The target is DNA polymerase III subunit delta from Rhodobacterales.

Target sequence: MHDLLGLIATINRPRLLVSAARFGAESYDRALHLCRLIGGERPPRFGEAILRLIELESAIEQARVNGAGDYSPARHVAVLSALLGEARLLRAASRLQAVRG

Starting nanobody, numbered sequentially along the chain: DVQLVESGGGLVQPGGSLRLSCAASGFTSSIYLMGWFRQAPGKEREFIGAILLSIGRPFYAVSEWGRFTISRDNSKNTLYLQMNSLRPEDTAVYYCAAVRREDIGDFGDYKYWGQGTLVTVSS

Backbone model:
Amino acid sequence: MHDLLGLIATINRPRLLVSAARFGAESYDRALHLCRLIGGERPPRFGEAILRLIELESAIEQARVNGAGDYSPARHVAVLSALLGEARLLRAASRLQAVRG
Amino acid sequence: DVQLVESGGGLVQPGGSLRLSCAASGFTSSIYLMGWFRQAPGKEREFIGAILLSIGRPFYAVSEWGRFTISRDNSKNTLYLQMNSLRPEDTAVYYCAAVRREDIGDFGDYKYWGQGTLVTVSS
């Protein structure tokens, strides 16, 4: 893997958004939340989930920067929370992969 | 399938700059990530950085930040690695790698690799 965690780490957003996202990530549950954000009937694998969340977050960020009327801070926080949650899951899975490997 | 061909390697003096290119061909429409790796003699292959093609956002290994820049052309079929302030320890074979959307696993493994281009940094 090379290096979806690094891609997430390059995301640079206002402190209030990041703080809210870190708080929301504490209650993030991929079974309950992920499909509502990115669609589909069941959660994809971590790599696909992270990449689709990054694409979605990028579109939301463009709406924020451009002052678009459909920008939702709550939705932005939810997507960022999911990204942080998926990153935690990927770190845990990567440690198990390295032990086995 | 996807084919990757690196070019732009060669001999360069310490402190110099070099721009590597990676041309992608074949079934390129589903390429999702493209990245650069390098392997110095006697060392393991090292990740340099990659770009998520859908949004054009590059990201880098922490150790490589600052001297190397990844970019692409508007067609999204060519990836570049701009290397500045080169040092002898940058001497390596540089590889381009890619993965299609359909091939993404839990860890984002790259499935397609070029043959590599040699960069030698020496007086």

Nothing here is measured in an assay: the structures and all effects on binding are a model's predictions.

## Step 1: D106G

What happens when D106G removes a side chain from the nanobody's CDR3 loop?

Result: A predicted loss. The aspartate rests against target R45 and F46 and hydrogen-bonds to the F46 backbone. Glycine instead makes a backbone bond to target G47, which apparently does not make up for having no side chain. The starting design remains the incumbent, the best so far.

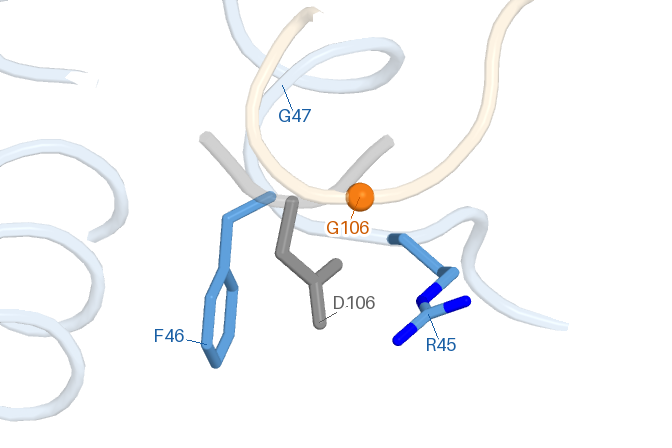
D106G beside target R45, F46 and G47, with the old side chain gray, the new residue orange and the target's residues blue. These views use one predicted model apiece and draw its polar contacts as dashes; the discussion ignores those that don't recur across predictions.

## Step 2: I55S

How does the design respond to I55S, which puts a small polar residue in CDR2?

Result: The predicted loss is large. Isoleucine lies against E55 and S58 on a target helix, while the serine variant has no reliable bound pose. The larger nonpolar surface may help seat the loop, and the isoleucine stays.

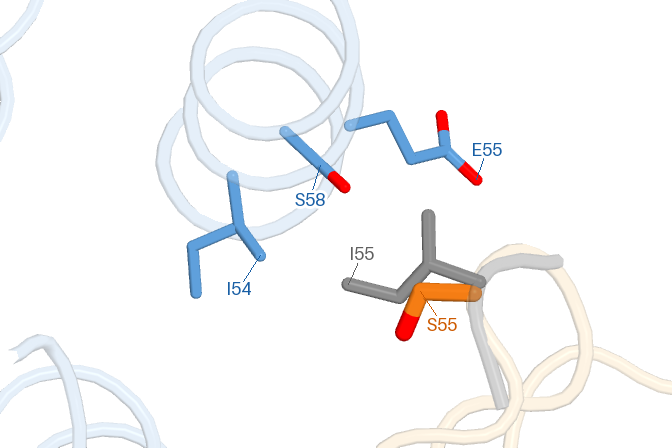
I55S laid onto the earlier design's pose, near target I54, E55 and S58.

## Step 3: D106N

What does D106N do, keeping the size of this CDR3 residue while removing its charge?

Result: Essentially no predicted change, so the incumbent stands. Asparagine only grazes target R45, F46, G47 and L90, and the bond to the F46 backbone is gone. Neither that bond nor the charge seems essential in this design.

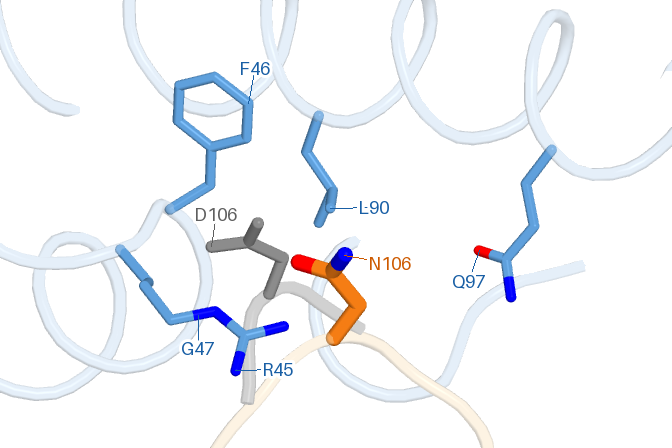
D106N with target R45, F46, G47, L90 and Q97.

## Step 4: F59L

What follows when F59L trades a CDR2 ring for a branched side chain?

Result: Predicted binding holds level, and the mutation is set aside. Phenylalanine covers target D3, G6 and L7, whereas leucine meets T10. Binder F47 and L52 lose contacts, but binder L33 reaches target L7, and binder F37 and R45 engage target D3, the arginine through a salt bridge. These exchanges may cancel out.

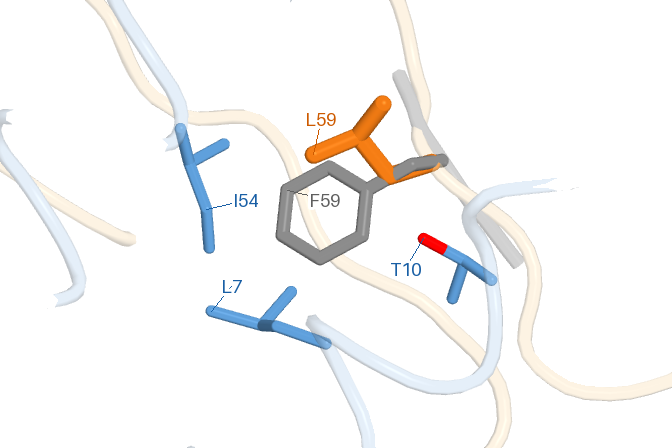
F59L with the old binder laid onto the new pose, beside target L7, T10 and I54.

## Step 5: I104V

How much does one carbon matter when I104V shortens a CDR3 side chain?

Result: The prediction hardly moves. Valine sits against the same target residues as isoleucine, G47, E48 and L51, so the extra carbon appears dispensable. The incumbent keeps I104.

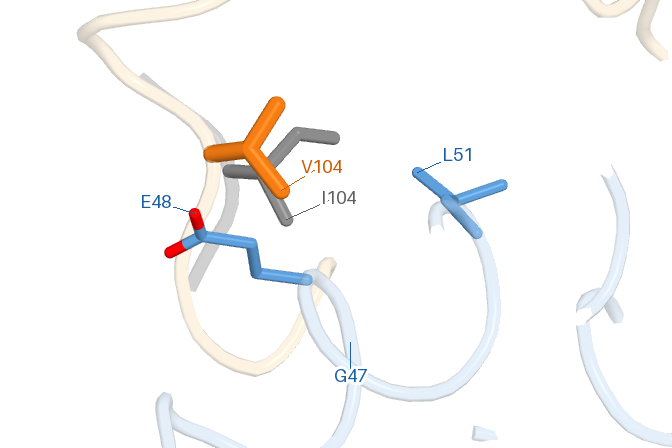
I104V against target G47, E48 and L51.

## Step 6: D106L

What if D106L makes the CDR3 aspartate hydrophobic?

Result: A large predicted gain, and a new incumbent. Leucine still lies against target R45 and F46, and a backbone bond to G47 replaces the bond to F46. The pose also shifts. Binder L33 meets target L7, and framework F47 moves from target D3 to G6 and L7. Binder L52 leaves target L51, and binder R57 moves away from the like charge of target R13. The gain may owe as much to this reseating as to leucine's own contacts.

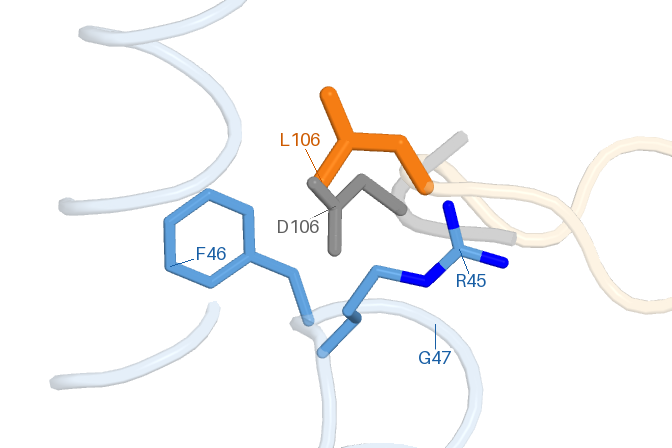
D106L beside target R45, F46 and G47.

## Step 7: R57H

With L106 in place, what comes of R57H in CDR2?

Result: No clear predicted gain or loss, and arginine is retained. In the shifted pose it hydrogen-bonds to target S58 and leans on Q62. Histidine preserves only the bond, suggesting that the Q62 contact adds little.

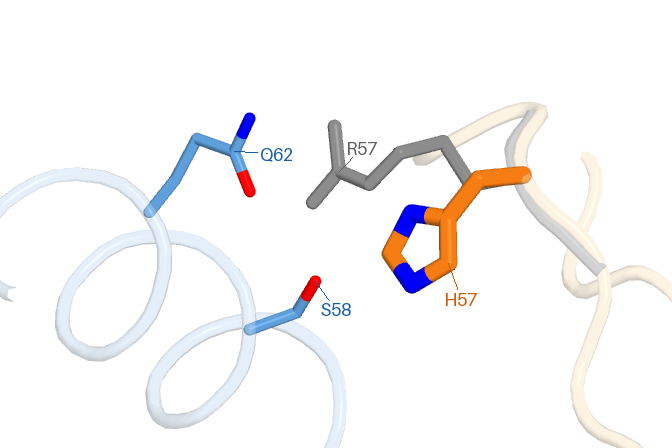
R57H near target S58 and Q62.

## Step 8: F59M

How does a flexible, unbranched side chain fare in CDR2, with F59M?

Result: It brings a predicted gain, and the incumbent now carries F59M/D106L. Methionine keeps the ring's contacts with target L7, T10 and I54 and adds I11, perhaps because it can bend to fit this largely nonpolar patch. The gain comes even though binder R101 loses its salt bridge to target E55.

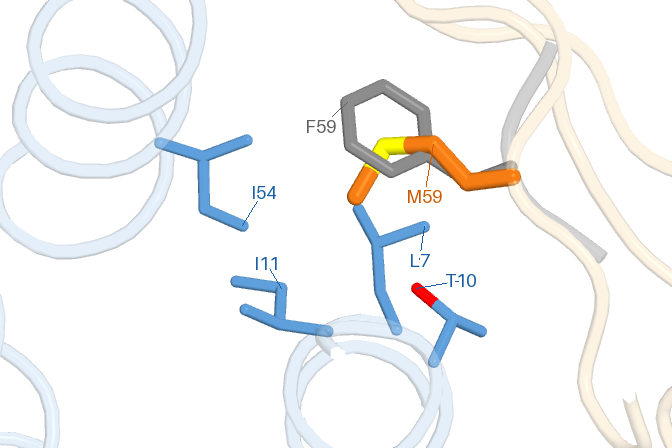
F59M among target L7, T10, I11 and I54.

## Step 9: I104V

What does I104V do in CDR3 now that the design carries F59M/D106L?

Result: Again the prediction is about even, and isoleucine stays. Valine holds on to target G47 and L51, gives up E48 and adds a backbone hydrogen bond to target R45. Binder R101 also regains its salt bridge with target E55, so new polar contacts need not mean a net benefit.

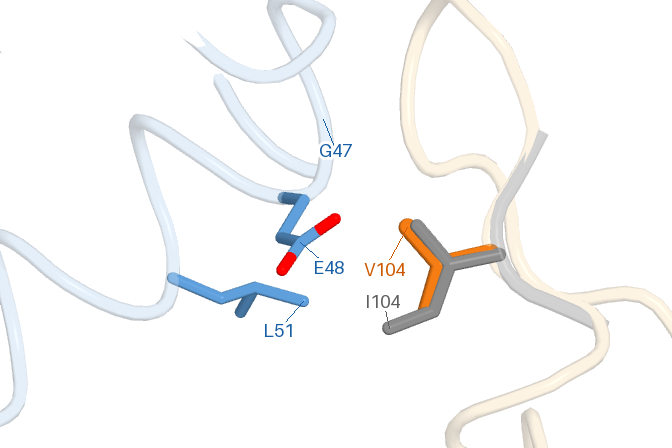
I104V with target G47, E48 and L51.

## Step 10: Y32N

What is the effect of Y32N, which swaps a CDR1 aromatic for a small amide?

Result: A large predicted loss leaves the incumbent in place. Tyrosine lies across target L51 and E55 and hydrogen-bonds to E55, while the variant cannot be placed with confidence. Asparagine can form hydrogen bonds too, but probably lacks the reach and broad surface needed here.

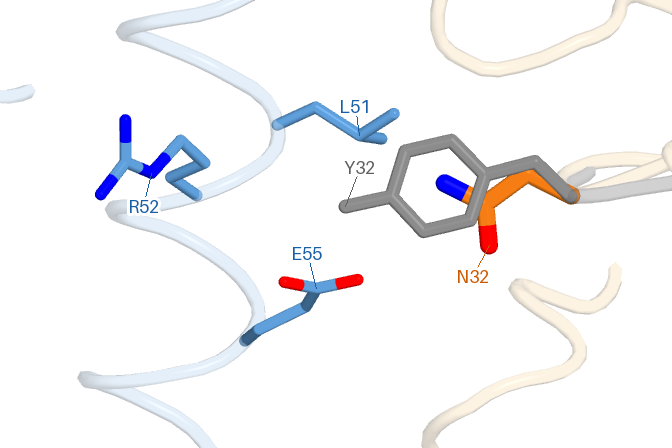
Y32N near target L51, R52 and E55.

## Step 11: P58I

What happens when P58I replaces the proline in CDR2?

Result: The design suffers a large predicted loss, and the mutation is not kept. Proline has no consistent contact with the target, yet the variant finds no convincing pose, so contacts do not explain the outcome. Proline restricts the backbone, and this particular design may depend on the resulting loop shape.

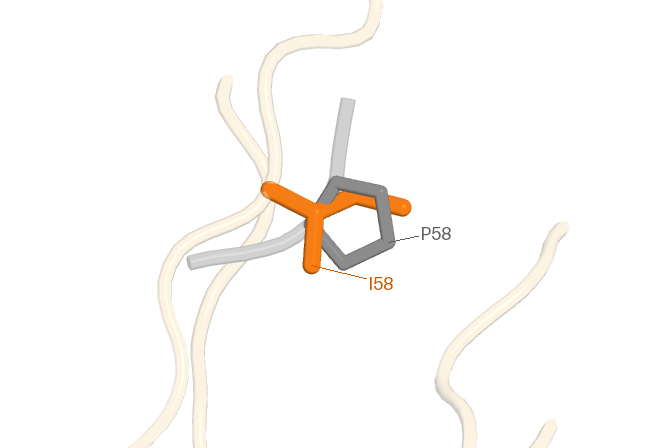
P58I laid onto the earlier design's pose, with no target residue close enough to draw.

## Step 12: G108I

What does adding bulk to CDR3 through G108I do?

Result: It causes a large predicted loss, so glycine stays. Glycine only brushes target L4 and G47, whereas isoleucine presses against L4 and L51. Binder F47 gains target D3, and binder G105 bonds to target G47. However, binder L33, F47 and M59 lose target L7, G6 and T10, respectively, and binder R101 approaches the like charge of target R52. The added bulk may push its neighbours out of position.

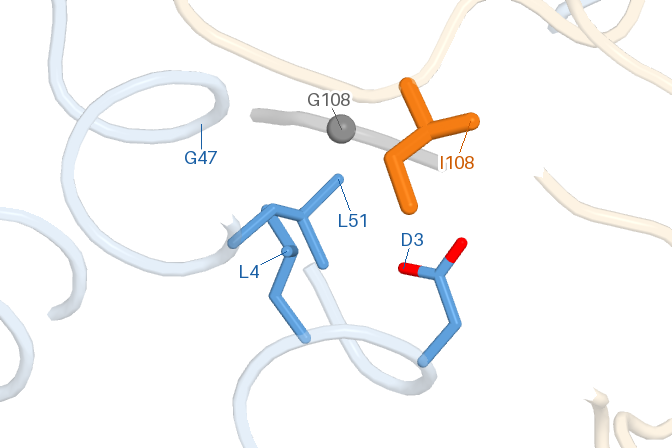
G108I among target D3, L4, G47 and L51.

## Step 13: R57W

How does CDR2 take a large aromatic, with R57W?

Result: The predicted loss is steep, and the incumbent stands. Arginine contacts target S58 and Q62, but with tryptophan no trustworthy pose emerges. Since histidine is tolerated, tryptophan's bulk is a likelier cause than the missing charge.

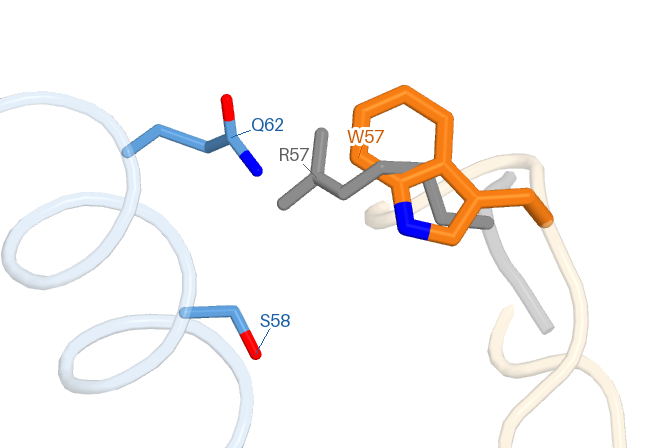
R57W beside target S58 and Q62.

## Step 14: P58I/L106D

What happens when P58I/L106D replaces the CDR2 proline and restores the CDR3 aspartate together?

Result: A predicted gain makes this variant the incumbent. Like leucine, D106 contacts target R45 and F46 and bonds to the G47 backbone, but it adds a salt bridge to R45 and a hydrogen bond to the F46 backbone. Binder I58 only skims target T10, where proline had no steady contact.

The pose shifts again: binder F47 moves from target G6 and L7 to H2 and D3, and binder L52 takes over from L33 against target L7. P58I alone gives a large predicted loss, and leucine outranks aspartate in step 6, so these effects appear to depend on context. Neither mutation can take sole credit.

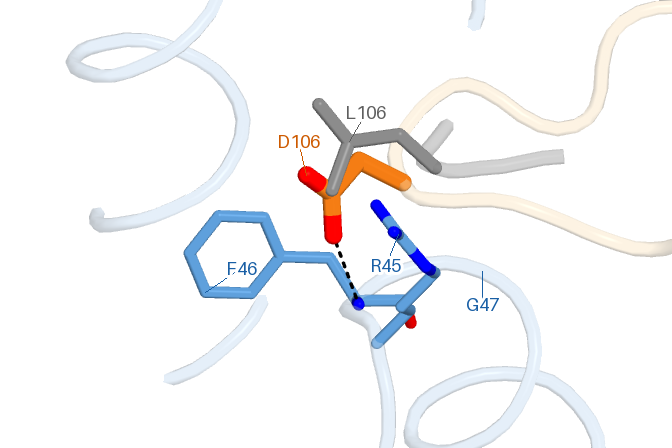
L106D beside target R45, F46 and G47.

## Step 15: G105S

What comes of G105S, which adds a small side chain next to D106 in CDR3?

Result: A large predicted loss, and glycine is kept. Its backbone bonds to that of target G47, whereas serine merely grazes target H2. Binder D106 picks up a bond to target G47, and binder L33 and R101 gain contacts, but binder Y32 loses its hold on target E55. The loop may need a backbone shape that glycine adopts more easily.

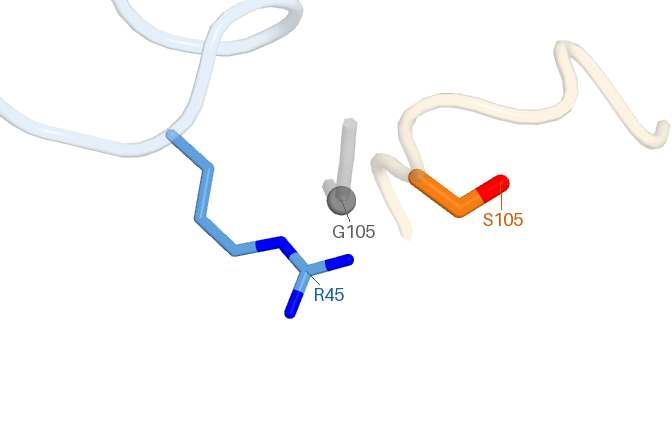
G105S near target R45.

## Step 16: R101H

What does R101H do, putting a shorter, mostly neutral side chain in CDR3?

Result: The model predicts a large loss, and arginine stays. It forms a salt bridge with target E55, while the histidine variant has no dependable pose. That bridge comes and goes without an evident penalty in steps 8 and 9, so its removal may be only part of the explanation.

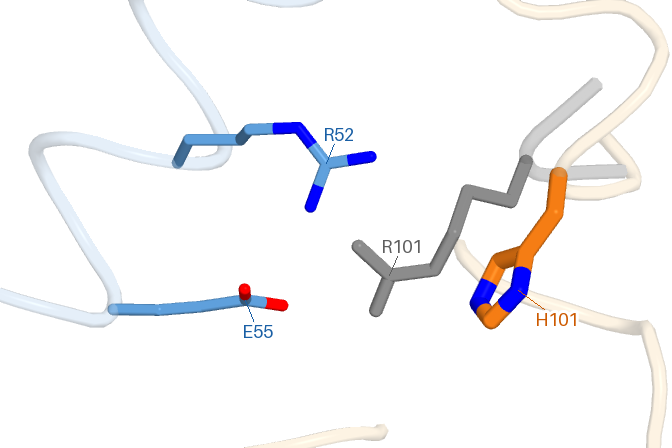
R101H near target R52 and E55.

## What this target wants

The best design is the incumbent from step 14. It differs from the start by P58I/F59M and shows a large predicted gain over it, with a confidently modelled interface.

Final sequence: DVQLVESGGGLVQPGGSLRLSCAASGFTSSIYLMGWFRQAPGKEREFIGAILLSIGRIMYAVSEWGRFTISRDNSKNTLYLQMNSLRPEDTAVYYCAAVRREDIGDFGDYKYWGQGTLVTVSS

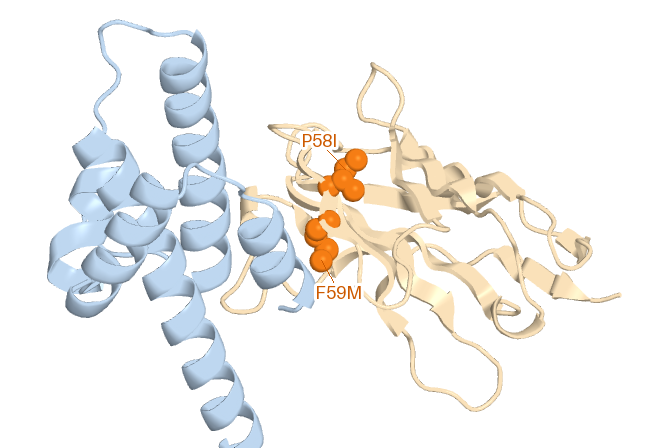
The whole final complex, with the target pale blue, the binder pale orange and the side chains that differ from the start as orange spheres.

Along the target helix bearing L51, E55 and S58, the predictions favor nonpolar packing combined with polar partners for E55. On the binder, that means aromatic Y32, hydrophobic L52 and I55, hydrogen-bonding S54 and positively charged R101.

Around target R45 to E48, they favor a CDR3 with isoleucine or valine at 104, glycine at 105, and leucine or aspartate at 106, depending on the rest of the design. Binder F107, never varied, spans target M1, L90, A93, S94 and Q97.

At the target's N-terminal helix, they favor flexible methionine at binder position 59, with binder F47 and Y110 meeting target D3.

They disfavor shrinking binder Y32, I55 or R101, stripping the side chain from 106, enlarging G105 or G108, and placing tryptophan at 57. Isoleucine at 58 is favored alongside D106 and disfavored alongside L106, so those positions are best judged together.